Side-chain replacements in a minibinder for a Pseudomonas protein

The target was a DUF2513 domain-containing protein from Pseudomonas.

Target sequence: MNREKKIIKHVLELANVMGHAPNPEKMTLSEIAKKQNFNAEQTALLVHNVRILDDRGLIVVDKSQNQDATFWTLDRLTWDGHDYLDGLTEKDK

Starting sequence of the 76-residue binder: HRIAERGENYKIHAVLDKDDQSFALAIEYNGELDAAADIPSLEALERILEAIRDKDPELYRVLLRVYRRIKREFAQ

In silico complex, binder last:
Amino acid sequence: MNREKKIIKHVLELANVMGHAPNPEKMTLSEIAKKQNFNAEQTALLVHNVRILDDRGLIVVDKSQNQDATFWTLDRLTWDGHDYLDGLTEKDK
Amino acid sequence: HRIAERGENYKIHAVLDKDDQSFALAIEYNGELDAAADIPSLEALERILEAIRDKDPELYRVLLRVYRRIKREFAQ
Repeated sequence: MNREKKIIKHVLELANVMGHAPNPEKMTLSEIAKKQNFNAEQTALLVHNVRILDDRGLIVVDKSQNQDATFWTLDRLTWDGHDYLDGLTEKDK
Repeated sequence: HRIAERGENYKIHAVLDKDDQSFALAIEYNGELDAAADIPSLEALERILEAIRDKDPELYRVLLRVYRRIKREFAQ
């Protein structure tokens, strides 16, 4: 699995775990990146792929905007997101 | 396309989406992640540059280099 696909799978796995949590507090992408010890390159890829996954309807995100920027908070997988993640997990075997 | 620029204290990476003319932006300050956001257009980045110009001259100069490279990529 190439580097970008590993980031996509990781995002889907995090969304899955977070969607099962009873805790209403959710992590922004910056908080996720800090916790995972991502550098700027990995973080920019994370943000880019979260937007793609949201556009494709695979994850649910909360968006906070100021006038010039969108900041993402990862919430959960959609039905299609669960199916997509299941497909990735089976292909890895 | 990916763009990386750095100064003395800042590292900035951008991942471009040419179809939407938008980009993901991440900034490190002194080796620690400082900011991460999705920027919807060059015009939004221009407003960010104006907002920081007098507040953080190093960030302004590094981010301006990123802006110029993105502008070139989007013109192609």

All structures and binding changes described here came from computer prediction rather than measurement.

In silico, the D38K variant's affinity declined relative to the starting binder, which remained the working design. Asp38, in the binder's fourth strand, had formed a salt bridge with target Arg51, packed against target Trp72 and shared a backbone hydrogen bond with target Thr70. Lysine gave no reliable bound structure. Reversing the charge probably turned an attraction to Arg51 into a repulsion.

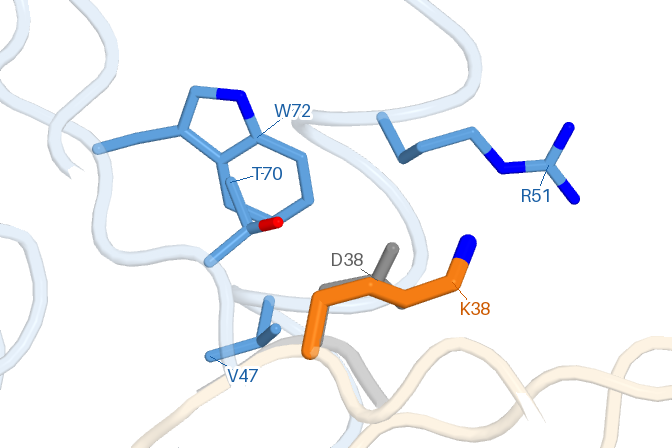
D38K near target Arg51, Thr70 and Trp72, with the old side chain gray, the new one orange and target residues blue. The close-ups each come from a single predicted structure, whose polar contacts are dashed; the text follows the consensus of the predictions, so the two can differ.

E28L, in the binder's third strand, was expected to leave affinity essentially intact. Glu28 had rested against target Asn39 and Ala40 and accepted a hydrogen bond from the Ala40 backbone. Leucine, with no polar atoms in its side chain, kept only the packing. The hydrogen bond therefore seemed dispensable, but the replacement offered no advantage and was not kept.

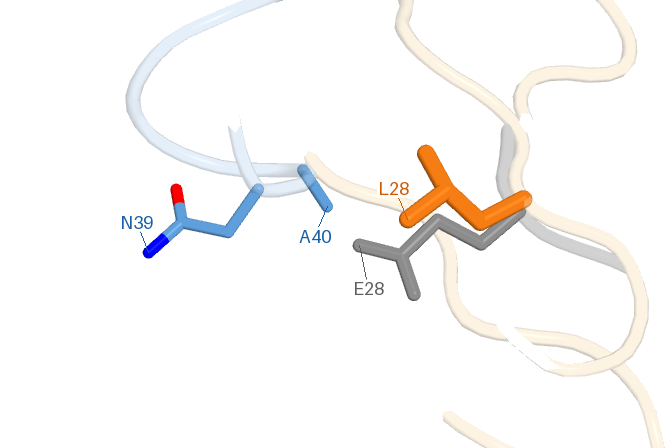
E28L beside target Asn39 and Ala40.

The next design combined L16R, A26I and A37I, and in the model it severely impaired binding. Binder Leu16 had only grazed target His48, whereas Ala26 lay against target Ala40, Thr43 and Ala44, and Ala37 against target Phe71. No dependable complex emerged. Branched isoleucines may have been too bulky where alanines had allowed a close approach, although no single replacement could be blamed.

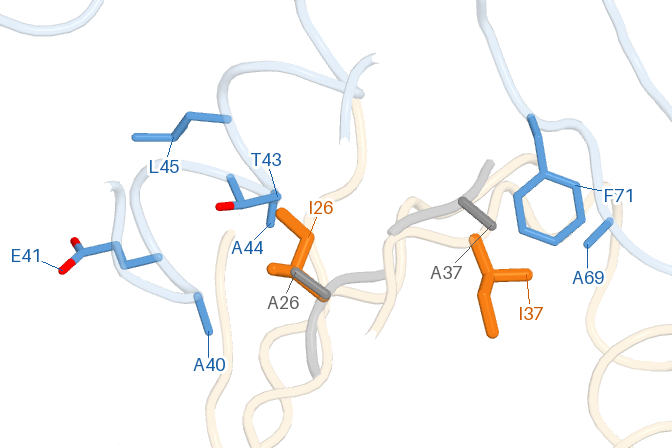
A26I and A37I overlaid on the earlier pose, near target Ala40, Thr43, Ala44 and Phe71.

As a result of D17E, D38E and A44G, predicted affinity was neither gained nor lost, and the working design stayed as it was. In the binder's second strand, Glu17 gave up the aspartate's salt bridge to target Arg51 and leaned on target His48. Glu38 kept its own bridge to Arg51 and added a hydrogen bond to target Trp72. In the binder's first helix, Gly44 retained little of the alanine's contact with target Asp68. These changes may have offset one another, or each may have mattered little.

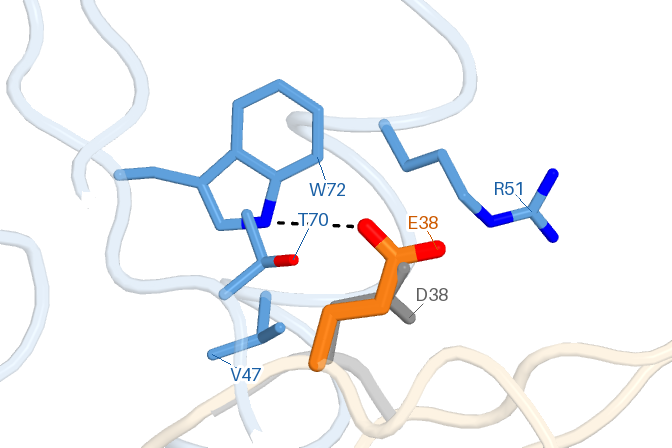
D38E with target Val47, Arg51, Thr70 and Trp72.

Next to the working design, the A36D variant was predicted to bind better. Ala36, in the binder's fourth strand, had only brushed target Ser30, Thr43, Val47 and Phe71. Aspartate reached far enough to pack against the first three and hydrogen-bond to Ser30. A short polar side chain apparently suited this loosely filled spot, where a hydroxyl group was available as a partner. A36D entered the working design.

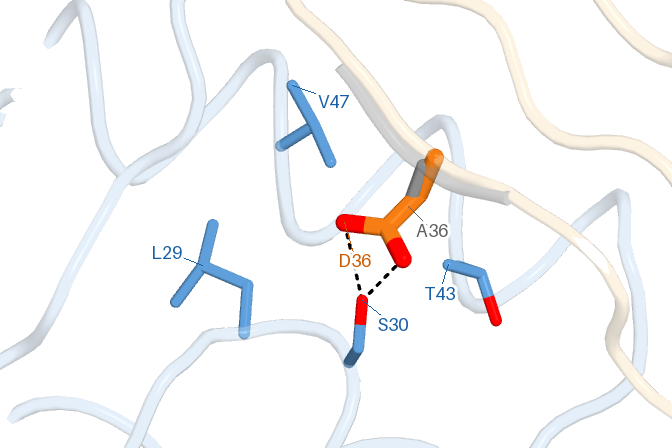
A36D among target Leu29, Ser30, Thr43 and Val47.

Benchmarked against this new working design, D38E alone ranked about equally for predicted binding and was not adopted. The longer side chain traded packing on target Trp72 for packing on target Arg51, while preserving the Arg51 salt bridge and the backbone bond to target Thr70. Taken with the lysine result, this suggested that charge mattered more than length at binder position 38.

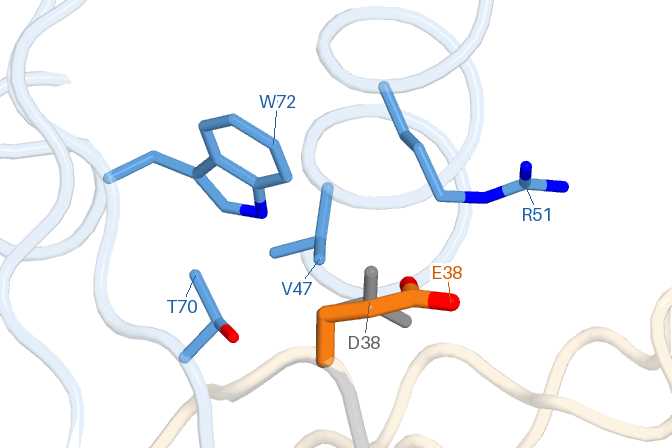
D38E beside target Arg51, Thr70 and Trp72.

In silico, the affinity of the variant carrying E28D, L33K and I39K fell far below that of the working design, and no credible pose was found. The replacements shortened the binder side chain that reached the backbone of target Ala40 and put charges on two hydrophobic residues of the fourth strand. Leu33 had packed on target Lys34 and Thr43, and Ile39 on target Ala69. A lysine near Lys34 could have been repelled, but the three effects were not separable.

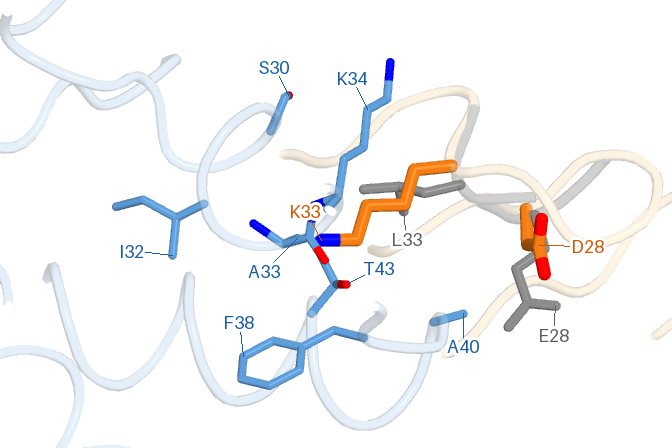
L33K and E28D superimposed on the earlier pose, near target Lys34, Ala40 and Thr43.

L16N and A37E in the binder were together expected to lower affinity sharply. The model could not place this variant with confidence. Leu16 had made little contact with the target, but as a hydrophobic strand residue it may have supported the binder's fold. Glutamate at position 37 would have brought a larger, charged group against the ring of target Phe71. Either could account for the loss.

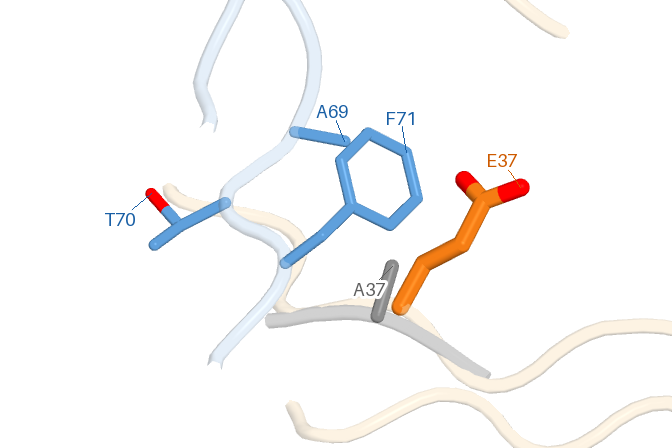
A37E set onto the earlier pose, with target Ala69, Thr70 and Phe71.

D20R was modeled next, and it appeared to impair binding greatly. Asp20, in the loop between the binder's second and third strands, had formed a salt bridge with target Arg51. Arginine removed that pairing and introduced a like charge, and the bound arrangement became uncertain. In this sequence background, the acid seemed to help hold the binder in place.

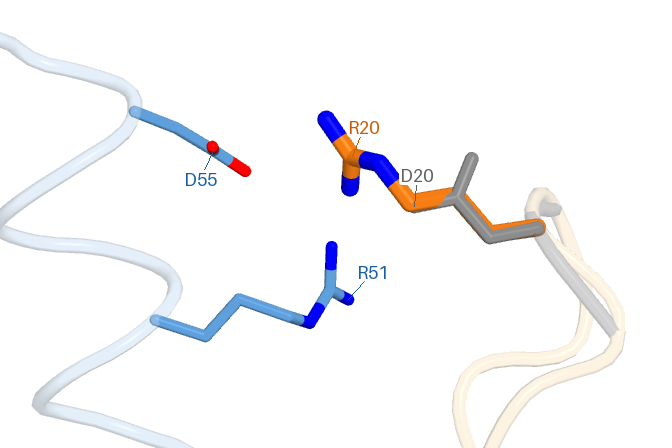
D20R overlaid on the earlier pose, near target Arg51 and Asp55.

With D20E, S22L and E28L, much of the predicted affinity was lost, again without a trustworthy pose. E28L had been tolerated in the starting binder, which directed suspicion toward the other two. Glu20 kept the charge that had paired with target Arg51 but lengthened its reach, and Leu22 put hydrophobic bulk where a serine had lightly touched the same arginine. The working design still carried A36D alone.

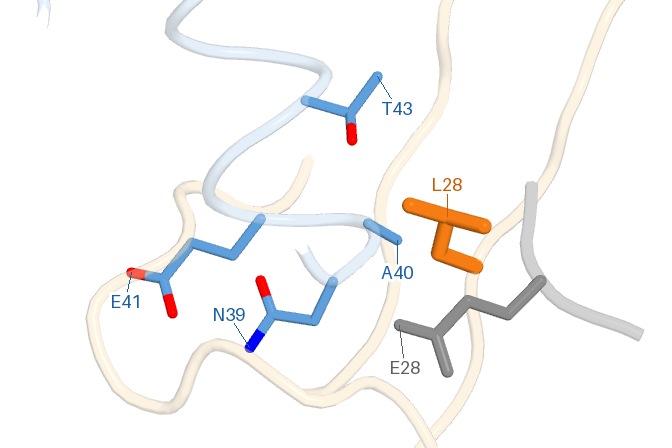
E28L placed on the earlier pose, near target Asn39, Ala40, Glu41 and Thr43.

Next to the working design, the variant with H1S, D20R and D38E was predicted to bind better, and all three replacements were carried forward. Binder position 1 made no persistent target contact before or after. Arg20 packed against target Arg51, despite their like charges, and formed a salt bridge with target Asp55, while Glu38 maintained the bridge to Arg51.

D20R alone had been very damaging in the model and D38E alone neutral, so the gain depended on the combination. Perhaps the longer glutamate held Arg51 in a way that let Arg20 reach Asp55, although a contribution from Ser1 could not be excluded.

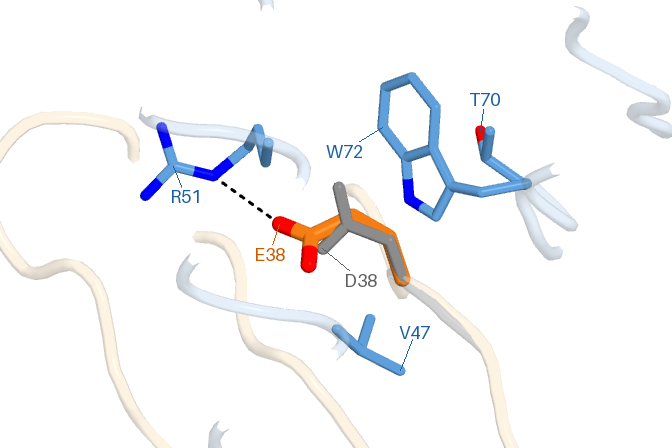
D38E near target Val47, Arg51, Thr70 and Trp72.

Benchmarked against the updated working design, the variant with S22R, E28F and R47I ranked far lower for predicted binding. The binder adopted a different pose, in which neither Arg22 nor Phe28 held a lasting target contact. Arg47, in its first helix, had formed a salt bridge with target Asp68 and a hydrogen bond to the backbone of target Gln67. Isoleucine could make neither, and lay instead against target Leu29, Ser30, Val47, Thr70 and Trp72. These new contacts evidently did not compensate for the original arrangement.

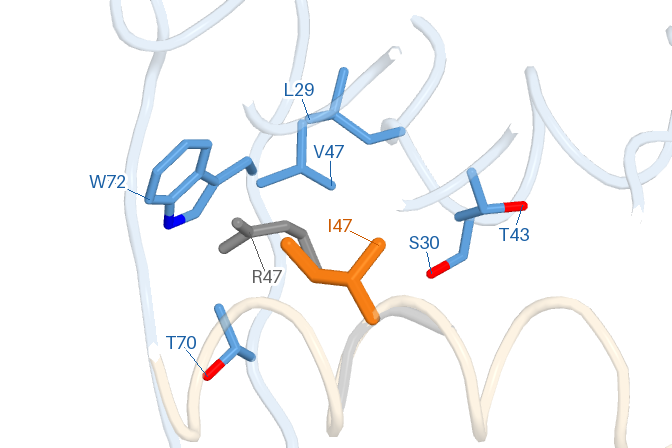
R47I with the previous binder laid onto the variant's pose, near target Leu29, Ser30, Val47, Thr70 and Trp72.

In silico, the affinity of the variant with L33I and P40Q improved over the working design, and both replacements were retained. Ile33 kept the leucine's contact with target Thr43 and added target Asn39. Pro40, in the loop after the binder's fourth strand, had simply rested on target Asp68. Gln40 packed on Asp68 and Ala69, hydrogen-bonded to Thr70 and the Asn66 backbone, and made a backbone-to-backbone bond with Asp68.

Unlike proline, glutamine has both a backbone NH and a side-chain amide, which plausibly suited this polar stretch of the target. Some packing by binder Asp17, Ala24 and Glu28 was lost, and the gain could not be assigned to either replacement alone.

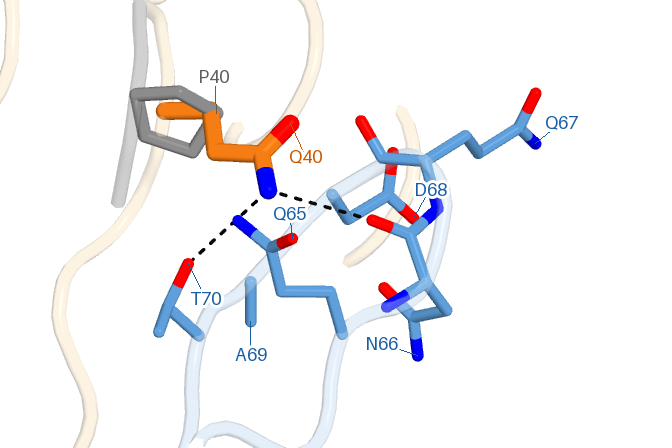
P40Q alongside target Asn66, Asp68, Ala69 and Thr70.

S22T, in the binder's third strand, was expected to lower affinity substantially and was not kept. Ser22 had no stable target contact in the working design, whereas threonine pressed on target Arg51. Binder Arg20 lost its packing on Arg51, and binder Asp36 its packing on target Ser30. New contacts appeared, including hydrogen bonds from binder Glu38 to Ser30 and from the binder Phe23 backbone to Arg51. One extra methyl group seemed enough to shift the interface unfavorably.

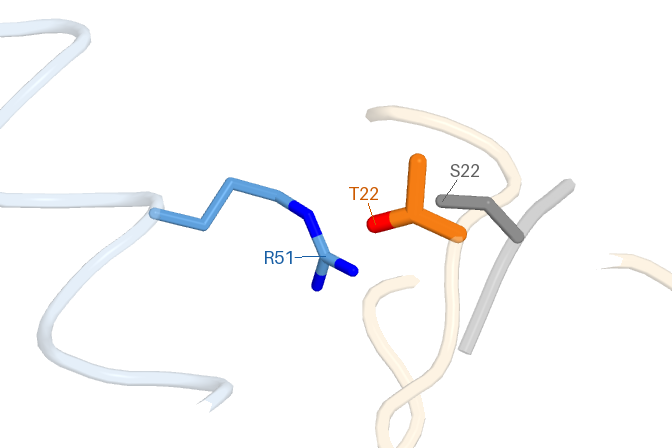
S22T beside target Arg51.

The next design combined A51R, Y67R and K71R, and in the model it strongly impaired binding. The new arginine at binder position 51, in the first helix, formed a salt bridge with target Asp68, and binder Ser22 gained a hydrogen bond to target Arg51. Positions 67 and 71, in the second helix, remained out of regular contact. However, binder Asp36 lost its hydrogen bond to target Ser30 and its packing on Ser30 and Thr43, which may have outweighed the additions.

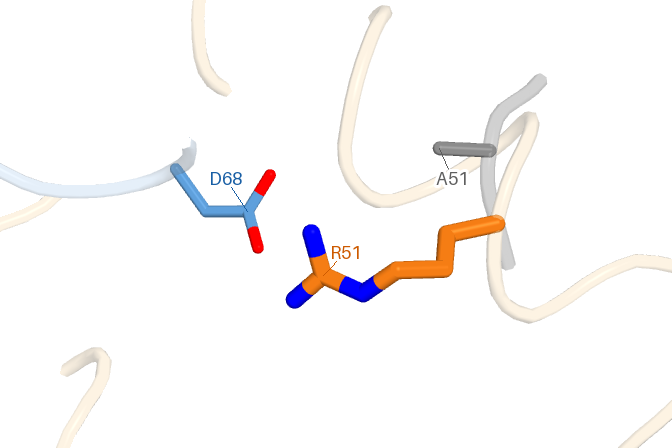
A51R beside target Asp68.

As a result of E28Q, A37V and E38Q, predicted affinity dropped steeply, and no convincing complex was obtained. Gln28 could in principle still have bonded to the backbone of target Ala40, but neutral Gln38 could not form a salt bridge with target Arg51. Val37 added branching against target Phe71. Both changes were plausible causes, though neither was tested alone, and the working design was unchanged.

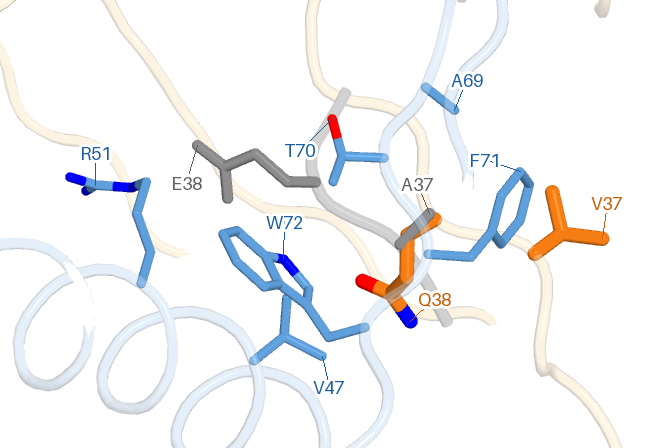
E38Q and A37V overlaid on the earlier pose, near target Arg51, Thr70, Phe71 and Trp72.

Next to the working design, the I33V variant was predicted to bind far worse. Valine, one carbon shorter, packed against the same target residues as isoleucine, Asn39 and Thr43, so the contacts did not explain the size of the loss. Ile33 stayed.

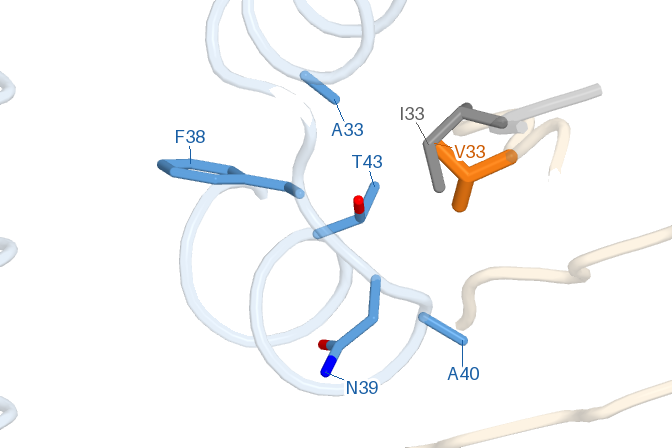
I33V near target Ala33, Phe38, Asn39, Ala40 and Thr43.

The best design overall thus carried H1S, D20R, L33I, A36D, D38E and P40Q. Its interface was modeled with confidence, and its predicted binding was far better than that of the starting binder.

Final sequence: SRIAERGENYKIHAVLDKDRQSFALAIEYNGEIDADAEIQSLEALERILEAIRDKDPELYRVLLRVYRRIKREFAQ

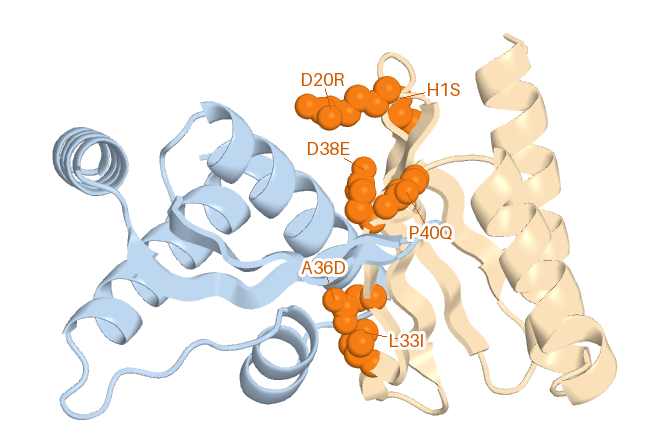
The final complex, with the target pale blue, the binder pale orange and side chains that differ from the start as orange spheres.

The predictions favored a binder sheet lying close against the target helix that runs through Ala40, Ala44 and His48, using compact side chains at binder positions 15, 24 and 26 and isoleucine rather than valine at 33. They favored aspartate at 36 for target Ser30, and an acid at 38 for target Arg51, which binder Asp17 also bridged. Arginine at 20, reaching target Asp55, was favored only in company with Ser1 and Glu38. The target's Asn66 to Thr70 segment was best served by hydrogen-bonding partners such as binder Gln40, with binder Arg47 pairing with target Asp68. Binder Arg2 supplied further salt bridges, to target Glu4 and Glu41.

The predictions argued against a positive charge at binder position 38 and even slight added bulk at 22. Less certainly, because these were tested only in combinations, they also disfavored enlarging Ala26 or Ala37, replacing Leu16 or Arg47, placing lysine at 33 or 39, and neutralizing the acid at 38.